# Designing a minibinder for a DUF695 protein

The target is a DUF695 domain-containing protein from Bacteroidales.

Target sequence: MRLSDVWFTALSENESGQMITVYGRDELNEFTESGKFKERVEITWKYEGDGRGLPSDDLGEKMEAVEEALRKAMEKKDKLAILTGVYTGGGEKVWVFYTRTVRVFGERLNEALAPFELLPISIYTEMDPDWEEYKDMYEMKEWAVD

Starting binder sequence: GKLRTEVEEYEYEEENEDGDLVLVIIIIDFVYDEDDNLLYDFIEFYRYNYRTGKLKPNHEIILYR

Predicted starting complex, target first:
Amino acid sequence: MRLSDVWFTALSENESGQMITVYGRDELNEFTESGKFKERVEITWKYEGDGRGLPSDDLGEKMEAVEEALRKAMEKKDKLAILTGVYTGGGEKVWVFYTRTVRVFGERLNEALAPFELLPISIYTEMDPDWEEYKDMYEMKEWAVD
Amino acid sequence: GKLRTEVEEYEYEEENEDGDLVLVIIIIDFVYDEDDNLLYDFIEFYRYNYRTGKLKPNHEIILYR
Repeated sequence: MRLSDVWFTALSENESGQMITVYGRDELNEFTESGKFKERVEITWKYEGDGRGLPSDDLGEKMEAVEEALRKAMEKKDKLAILTGVYTGGGEKVWVFYTRTVRVFGERLNEALAPFELLPISIYTEMDPDWEEYKDMYEMKEWAVD
Repeated sequence: GKLRTEVEEYEYEEENEDGDLVLVIIIIDFVYDEDDNLLYDFIEFYRYNYRTGKLKPNHEIILYR
């Protein structure tokens, strides 16, 4: 099973009317239908945003380095987890993964982030065997930019 | 490696948004390395709704490095 690197970017709003940039992964049907990735993981980084609720350029670069480390740890060796969406805005960034197992995800997350300082992230999981969050996010593709 | 885990359990009842009584069970695994450094917590939440019989599990992970 080959993991897609095709993405779309869409714009949405939170309940406060602040703009949310959604970076959604496309061409994941084999994964969504596999039944192997039943647990959704949400990694949230809260930050002091600019006037539009976005991270500074320096913070954004750090977040990209963290994202790269997470993708390498979860996707490159054995596809323990799949990054499906990234939400940015309103003073927070959220990475959404679907994983085979939360316990192994936690172990690998701890190892992957060891080179970094302790990050101000929260990690939340719940069962989502039908990929309902992903399907809801994917509907935003009709508003995709570029 | 040889990771060591200590476990604590907490439980309480709360009322959800629908006014239903819910039993909440929290199980915390504290994971240590061989030198007794705390590496991370793995926290399980179980919410059991007495009216519906539904159980909604979720997890949180706290990193300490």

All structures and binding outcomes here are computed, and none has been tested by experiment.

## The binder's fourth strand

Problem: With the starting binder as the baseline, what does His59Gly/Arg65Gly do?

Solution: Computed binding goes up sharply, and this variant becomes the baseline. Gly59, in the fourth strand, gives up histidine's side-chain contacts with target Val102 and Thr125 but keeps the backbone hydrogen bonds to Thr125. The tail residue, now Gly65, leaves target Ala114. Binder Asn58 gains a hydrogen bond to target Tyr124. Less bulk may let the strands settle together, though neither substitution is tested alone.

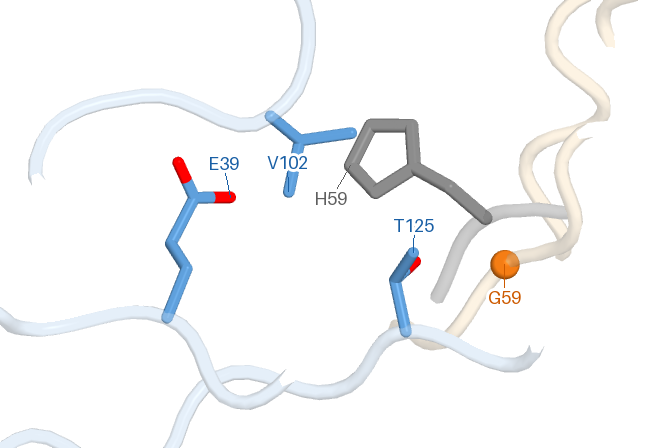
His59Gly beside target Glu39, Val102 and Thr125, with the old side chain gray, the new one orange and target residues blue. Each close-up shows one of several predicted models, with close polar atoms joined by dashes; a bond that most other predictions lack is treated as absent in the text.

Problem: How does Pro57Ile, earlier in that strand, fare?

Solution: It sends computed binding up and joins the baseline. Proline only grazes target Glu126 and Met127, whereas isoleucine packs against Met127 and forms a backbone hydrogen bond with it. Proline lacks an amide hydrogen, so replacing it probably extends the strand pairing.

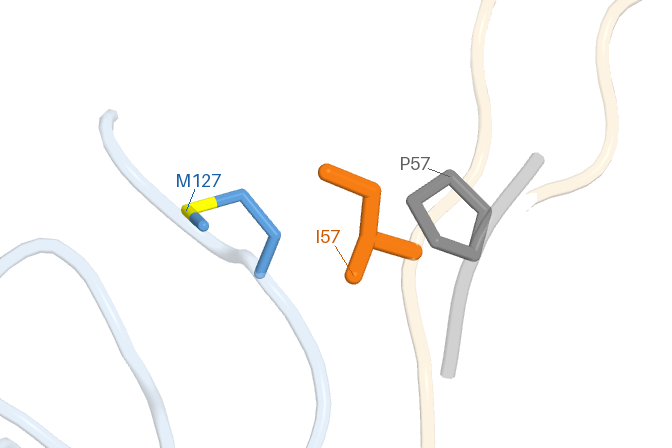
Pro57Ile with target Met127.

Problem: What follows from Asp29Tyr/Ile57Arg?

Solution: Computed binding goes down. Arg57 keeps the Met127 contacts and adds a salt bridge to target Glu39. However, Tyr29, in the second strand, makes no lasting contact, and the salt bridges from binder Asp29 and Glu44 to target Arg103 disappear. Those losses may outweigh the gain.

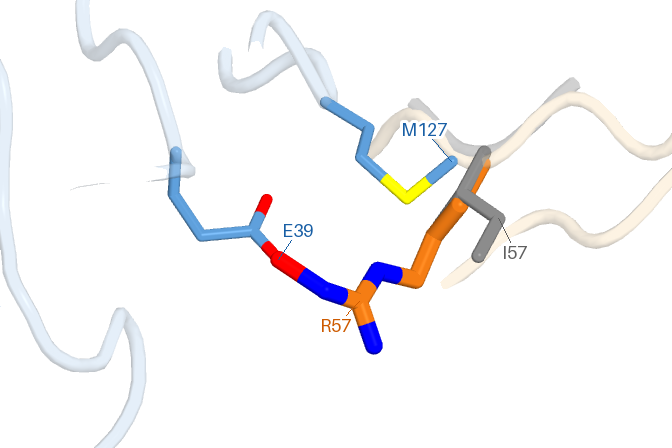
Ile57Arg with target Glu39 and Met127.

Problem: What about Gly59Leu/Glu60Ile?

Solution: Computed binding goes down steeply, and no reliable complex emerges. Glu60 has little contact to lose, while Gly59 bonds directly to target Thr125. Crowding by leucine is plausible, but the pair leaves the cause open.

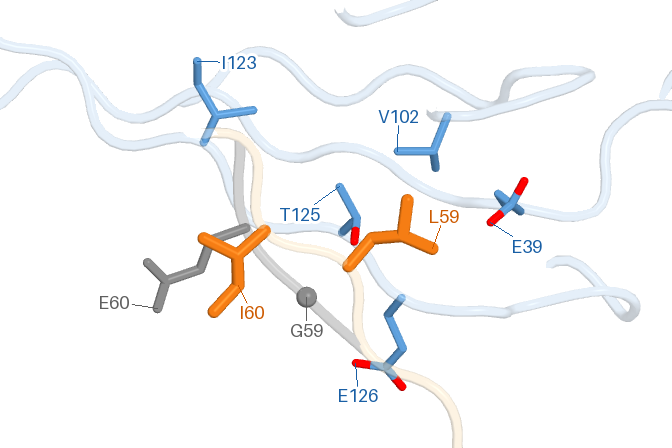
Gly59Leu/Glu60Ile overlaid on the baseline's pose, near target Glu39, Val102, Ile123, Thr125 and Glu126.

Problem: Does Ile61Val, which removes one carbon, matter?

Solution: Yes, computed binding goes down. Isoleucine reaches target Val102 and Gly106 in a helix, and Ile123 and Thr125 in a strand. Valine retains only the packing and backbone bond with Ile123, and seems too short to span the groove.

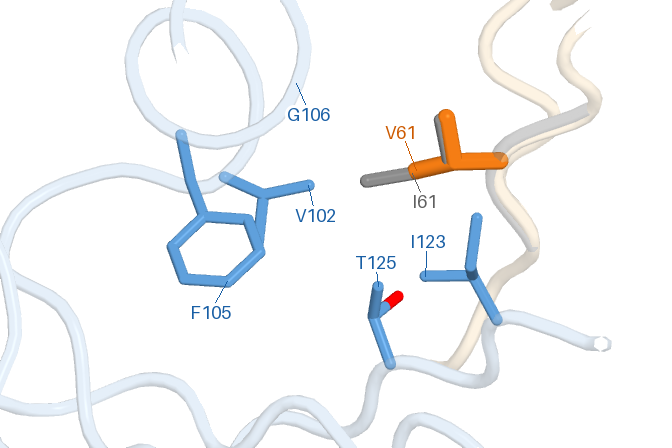
Ile61Val among target Val102, Phe105, Gly106, Ile123 and Thr125.

Problem: Where does Ile27Met/Ile57Leu lead?

Solution: Computed binding goes far down. Leu57 meets target Met127 as isoleucine does, and neither residue at binder position 27, in the second strand, holds a target contact. The contacts leave this drop unexplained.

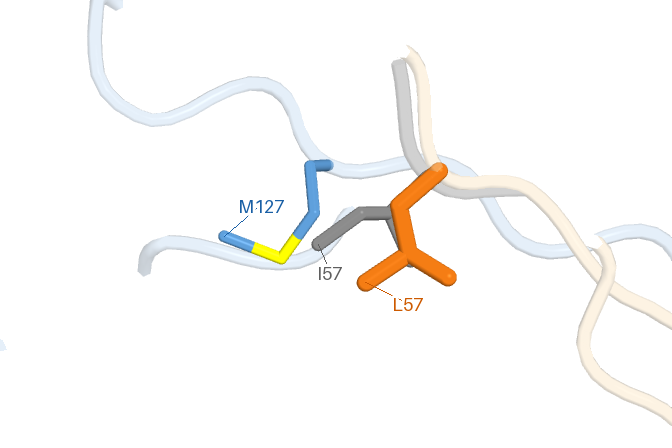
Ile57Leu with target Met127.

Problem: What happens with Leu63Ala?

Solution: Computed binding goes down by a wide margin. Near the end of the fourth strand, leucine rests against target Leu109, Asn110 and Ile123, while alanine merely brushes Leu118. This likely leaves a largely hydrophobic patch unfilled.

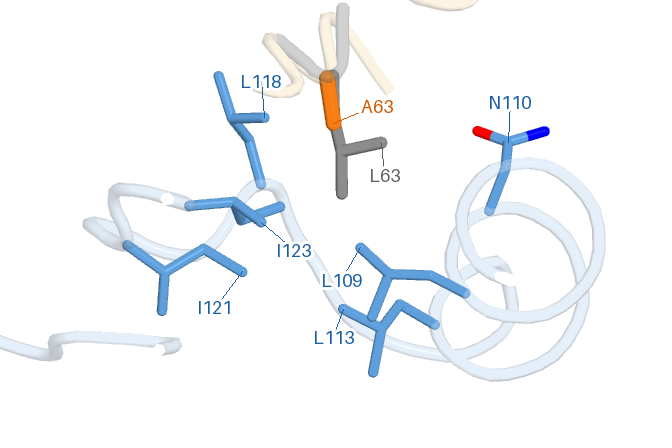
Leu63Ala among target Leu109, Asn110, Leu113, Leu118, Ile121 and Ile123.

## The neighbouring strands and the tail

Problem: How does Asp29Glu/Phe42Leu compare with the baseline?

Solution: Computed binding goes up, and both substitutions are carried forward. Glu29 only skims target Arg103, where aspartate forms a salt bridge. Leu42, in the third strand, keeps phenylalanine's contact with Arg103 but loses target Val102 and Gly106. Binder Glu44 also loses its bridge to Arg103. These losses do not explain the gain, and neither substitution can be credited alone.

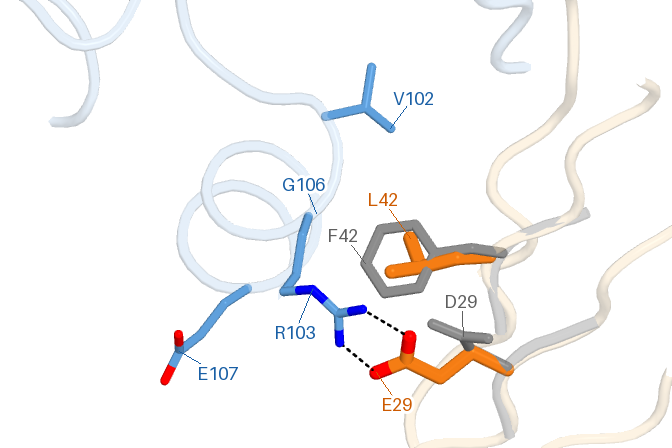
Phe42Leu and Asp29Glu near target Val102, Arg103, Gly106 and Glu107.

Problem: What does Tyr64Glu do in the binder's tail?

Solution: Computed binding goes down drastically, leaving the binder's placement uncertain. Tyrosine scarcely reaches target Leu118, so lost contact explains little. The ring may instead support the binder's own structure.

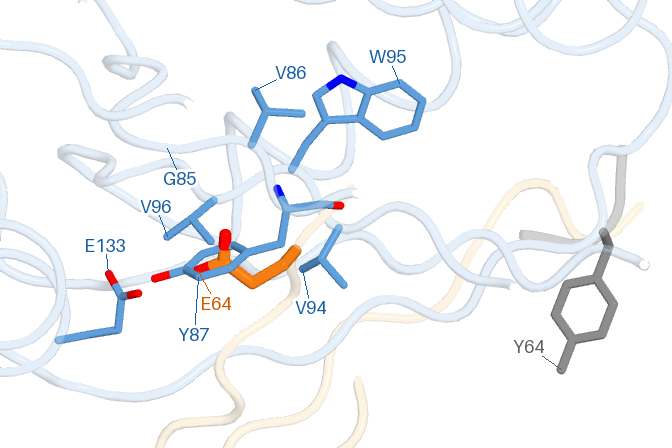
Tyr64Glu overlaid on the baseline's pose, with target Gly85, Val86, Tyr87, Val94, Trp95, Val96 and Glu133.

Problem: What is the effect of Leu39Ile/Gly59Ala?

Solution: A large one: computed binding goes down. Binder position 39, in the third strand, grazes target Asn110 either way. Ala59 keeps the backbone bonds and adds packing against target Thr125, and binder Glu44 regains its bridge to target Arg103. Yet binder Ile61 loses Val102 and Thr125. Even a methyl group may displace the strand, although Leu39Ile could contribute.

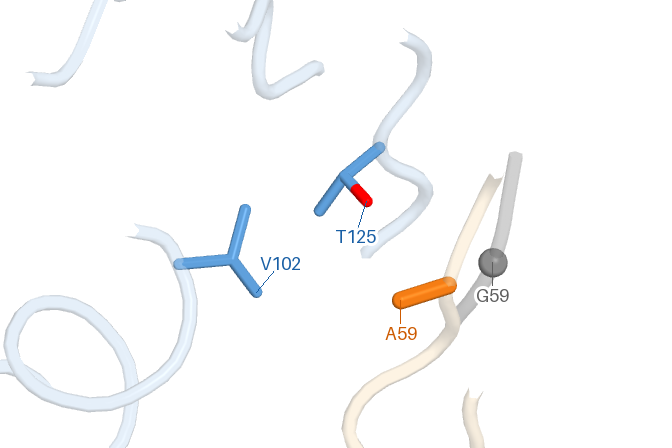
Gly59Ala with target Val102 and Thr125.

Problem: Does Glu60Asp change anything?

Solution: Computed binding stays about level, so the baseline keeps glutamate. Both acids lightly touch target Ile123 and Thr125, and aspartate also brushes Tyr124. Their length seems to matter little.

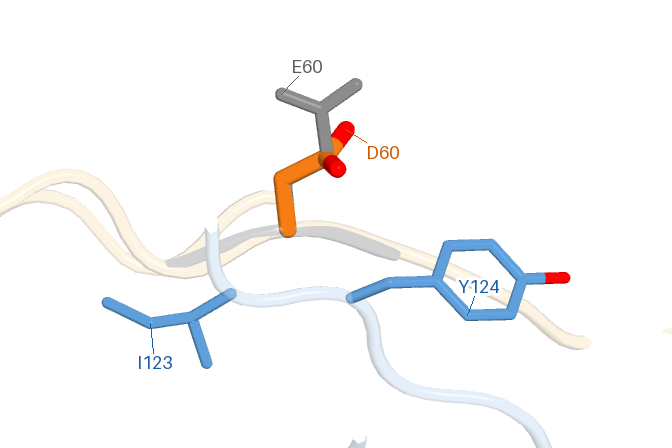
Glu60Asp with target Ile123 and Tyr124.

Problem: And Glu44Tyr, in the third strand?

Solution: Computed binding is essentially unchanged, and the baseline stands. Tyrosine removes a negative charge close to target Glu39 and grazes Val102 and Arg103, while binder Ile61 regains target Gly106. The apparent repulsion may cost little, since nearby water can screen charges.

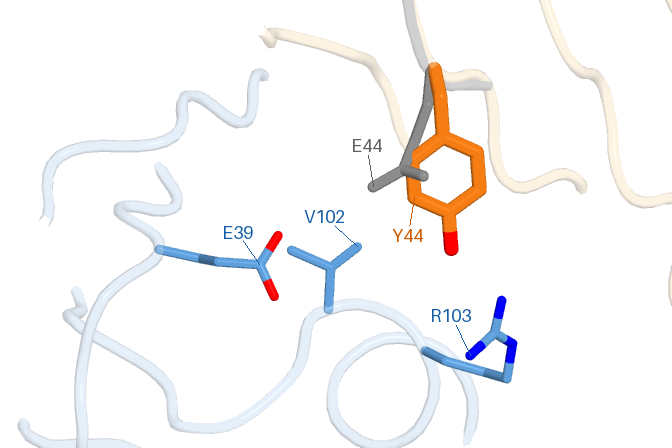
Glu44Tyr near target Glu39, Val102 and Arg103.

## The target's strand and helix

Problem: How does Ile61Ser/Leu63Ile perform?

Solution: Computed binding goes down heavily. Ser61 holds target Ile123 but lets go of Val102 and Thr125. Ile63 trades target Asn110 for Leu118 and Ile121. Binder Tyr40 and Leu42 also lose target Glu107 and Arg103, respectively. Small, polar serine probably suits the groove poorly, though its share of the drop is unknown.

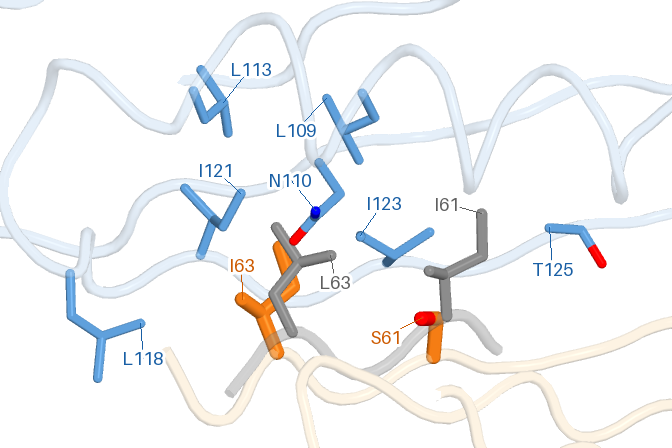
Leu63Ile and Ile61Ser with target Leu109, Asn110, Leu113, Leu118, Ile121, Ile123 and Thr125.

Problem: What does the reversion Ile57Pro do in this baseline?

Solution: It takes computed binding far down, with no dependable docking. Proline cannot donate a backbone hydrogen bond, which supports the importance of isoleucine's pairing with target Met127. Why earlier designs dock despite proline is unclear.

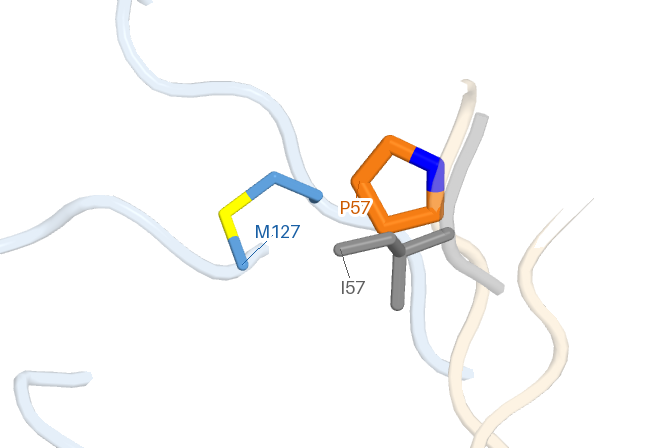
Ile57Pro overlaid on the baseline's pose, with target Met127.

Problem: How does Glu60Val turn out?

Solution: Computed binding goes down. Valine makes the same faint contacts with target Ile123 and Thr125, but binder Ile61 loses target Val102. Since aspartate is tolerated, this position may prefer a polar or unbranched residue.

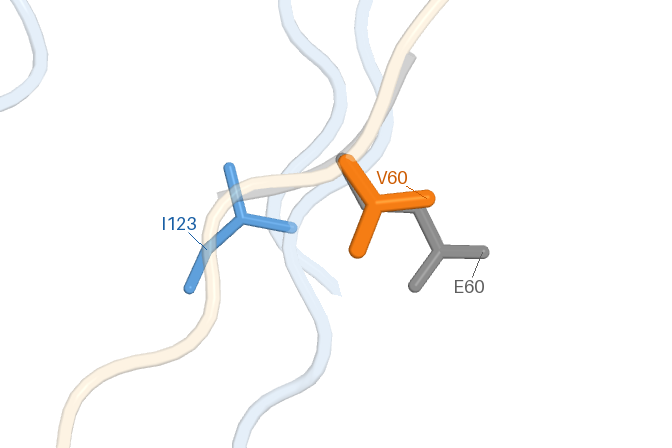
Glu60Val with target Ile123.

Problem: What results from Leu39Ser/Leu63Tyr?

Solution: Here computed binding goes down. Binder Ser39 turns a faint touch on target Asn110 into a hydrogen bond. Tyr63 keeps target Leu109 and Asn110 and reaches Leu113 and Leu118, but loses Ile123. The ring may fit less well than leucine, though either substitution could be responsible.

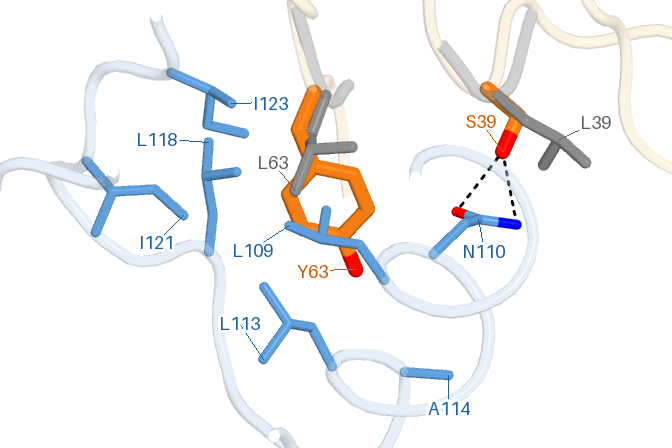
Leu63Tyr and Leu39Ser with target Leu109, Asn110, Leu113, Ala114, Leu118, Ile121 and Ile123.

Problem: What comes of Ile57Asn/Gly59Phe?

Solution: Computed binding goes down severely, and no trustworthy arrangement is found. Both positions pair with the target's backbone in the baseline, at Met127 and Thr125. A crowding phenyl ring would fit the pattern at position 59, but asparagine also removes a hydrophobic partner for Met127.

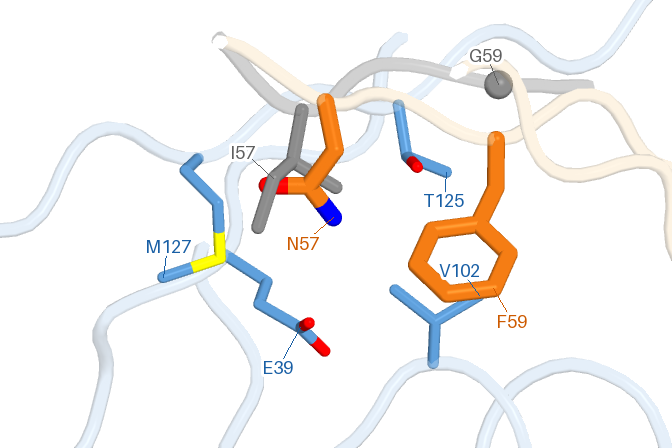
Gly59Phe and Ile57Asn with target Glu39, Val102, Thr125 and Met127.

Problem: What about Leu63Val/Tyr64Leu?

Solution: Computed binding goes a long way down, and the complex becomes uncertain. Valine may be too short for leucine's contacts with target Leu109, Asn110 and Ile123. The tail also loses its ring, so the two effects cannot be separated.

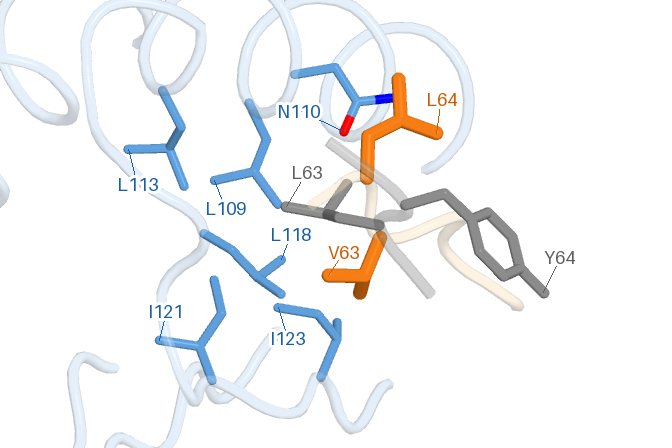
Leu63Val/Tyr64Leu near target Leu109, Asn110, Leu113, Leu118, Ile121 and Ile123.

Problem: How does Ile61Thr fare?

Solution: Computed binding goes down sharply, with no settled position for the binder. Threonine resembles valine in shape but brings a hydroxyl to the site where isoleucine meets target Val102, Ile123 and Thr125. Its larger drop suggests that polarity adds to the cost of shortening.

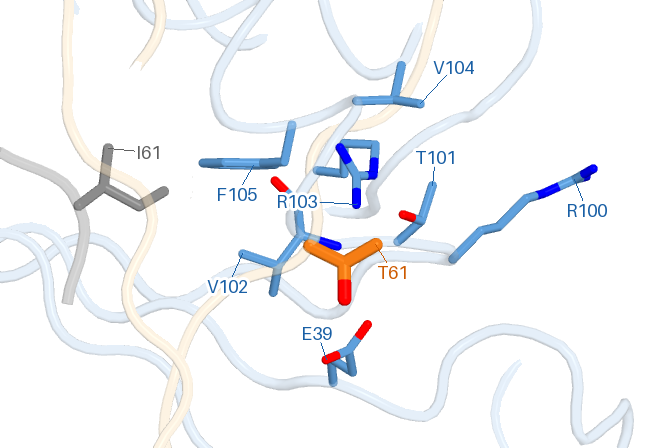
Ile61Thr overlaid on the baseline's pose, with target Glu39 and the stretch from Arg100 to Phe105.

## What this target wants

The best design carries Asp29Glu/Phe42Leu/Pro57Ile/His59Gly/Arg65Gly. Its computed binding is far above that of the starting binder, and its interface is predicted with confidence.

Final binder sequence: GKLRTEVEEYEYEEENEDGDLVLVIIIIEFVYDEDDNLLYDLIEFYRYNYRTGKLKINGEIILYG

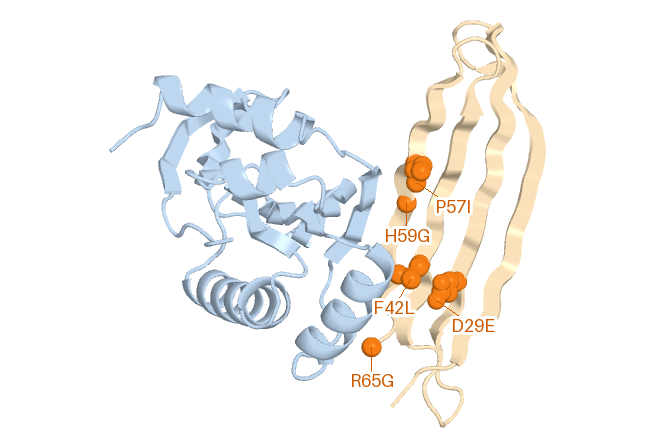
The whole final complex, with the target pale blue, the binder pale orange and side chains that differ from the start as orange spheres.

The predictions favor a binder strand that pairs with the target's, joining binder positions 57, 59 and 61 to target Met127, Thr125 and Ile123. Position 57 does best with isoleucine, which offers both an amide hydrogen and hydrophobic packing. Position 59 appears to need glycine, although its replacements always come with another substitution. Isoleucine at 61 and leucine at 63 supply nonpolar bulk between the target's strand and helix.

Around this core, binder Asn58 lies against target Tyr124 and Glu126, Tyr40 against Gly106, Glu107 and Asn110, and Leu42 against Arg103. Binder position 44 accepts glutamate or tyrosine, position 60 accepts either acid, and Tyr64 is worth keeping despite its faint contact.

The predictions argue against proline at 57, added bulk at 59, valine at 60, short or polar side chains at 61, alanine at 63 and glutamate at 64. They favor a well-fitted strand over extra salt bridges, which the best design does without.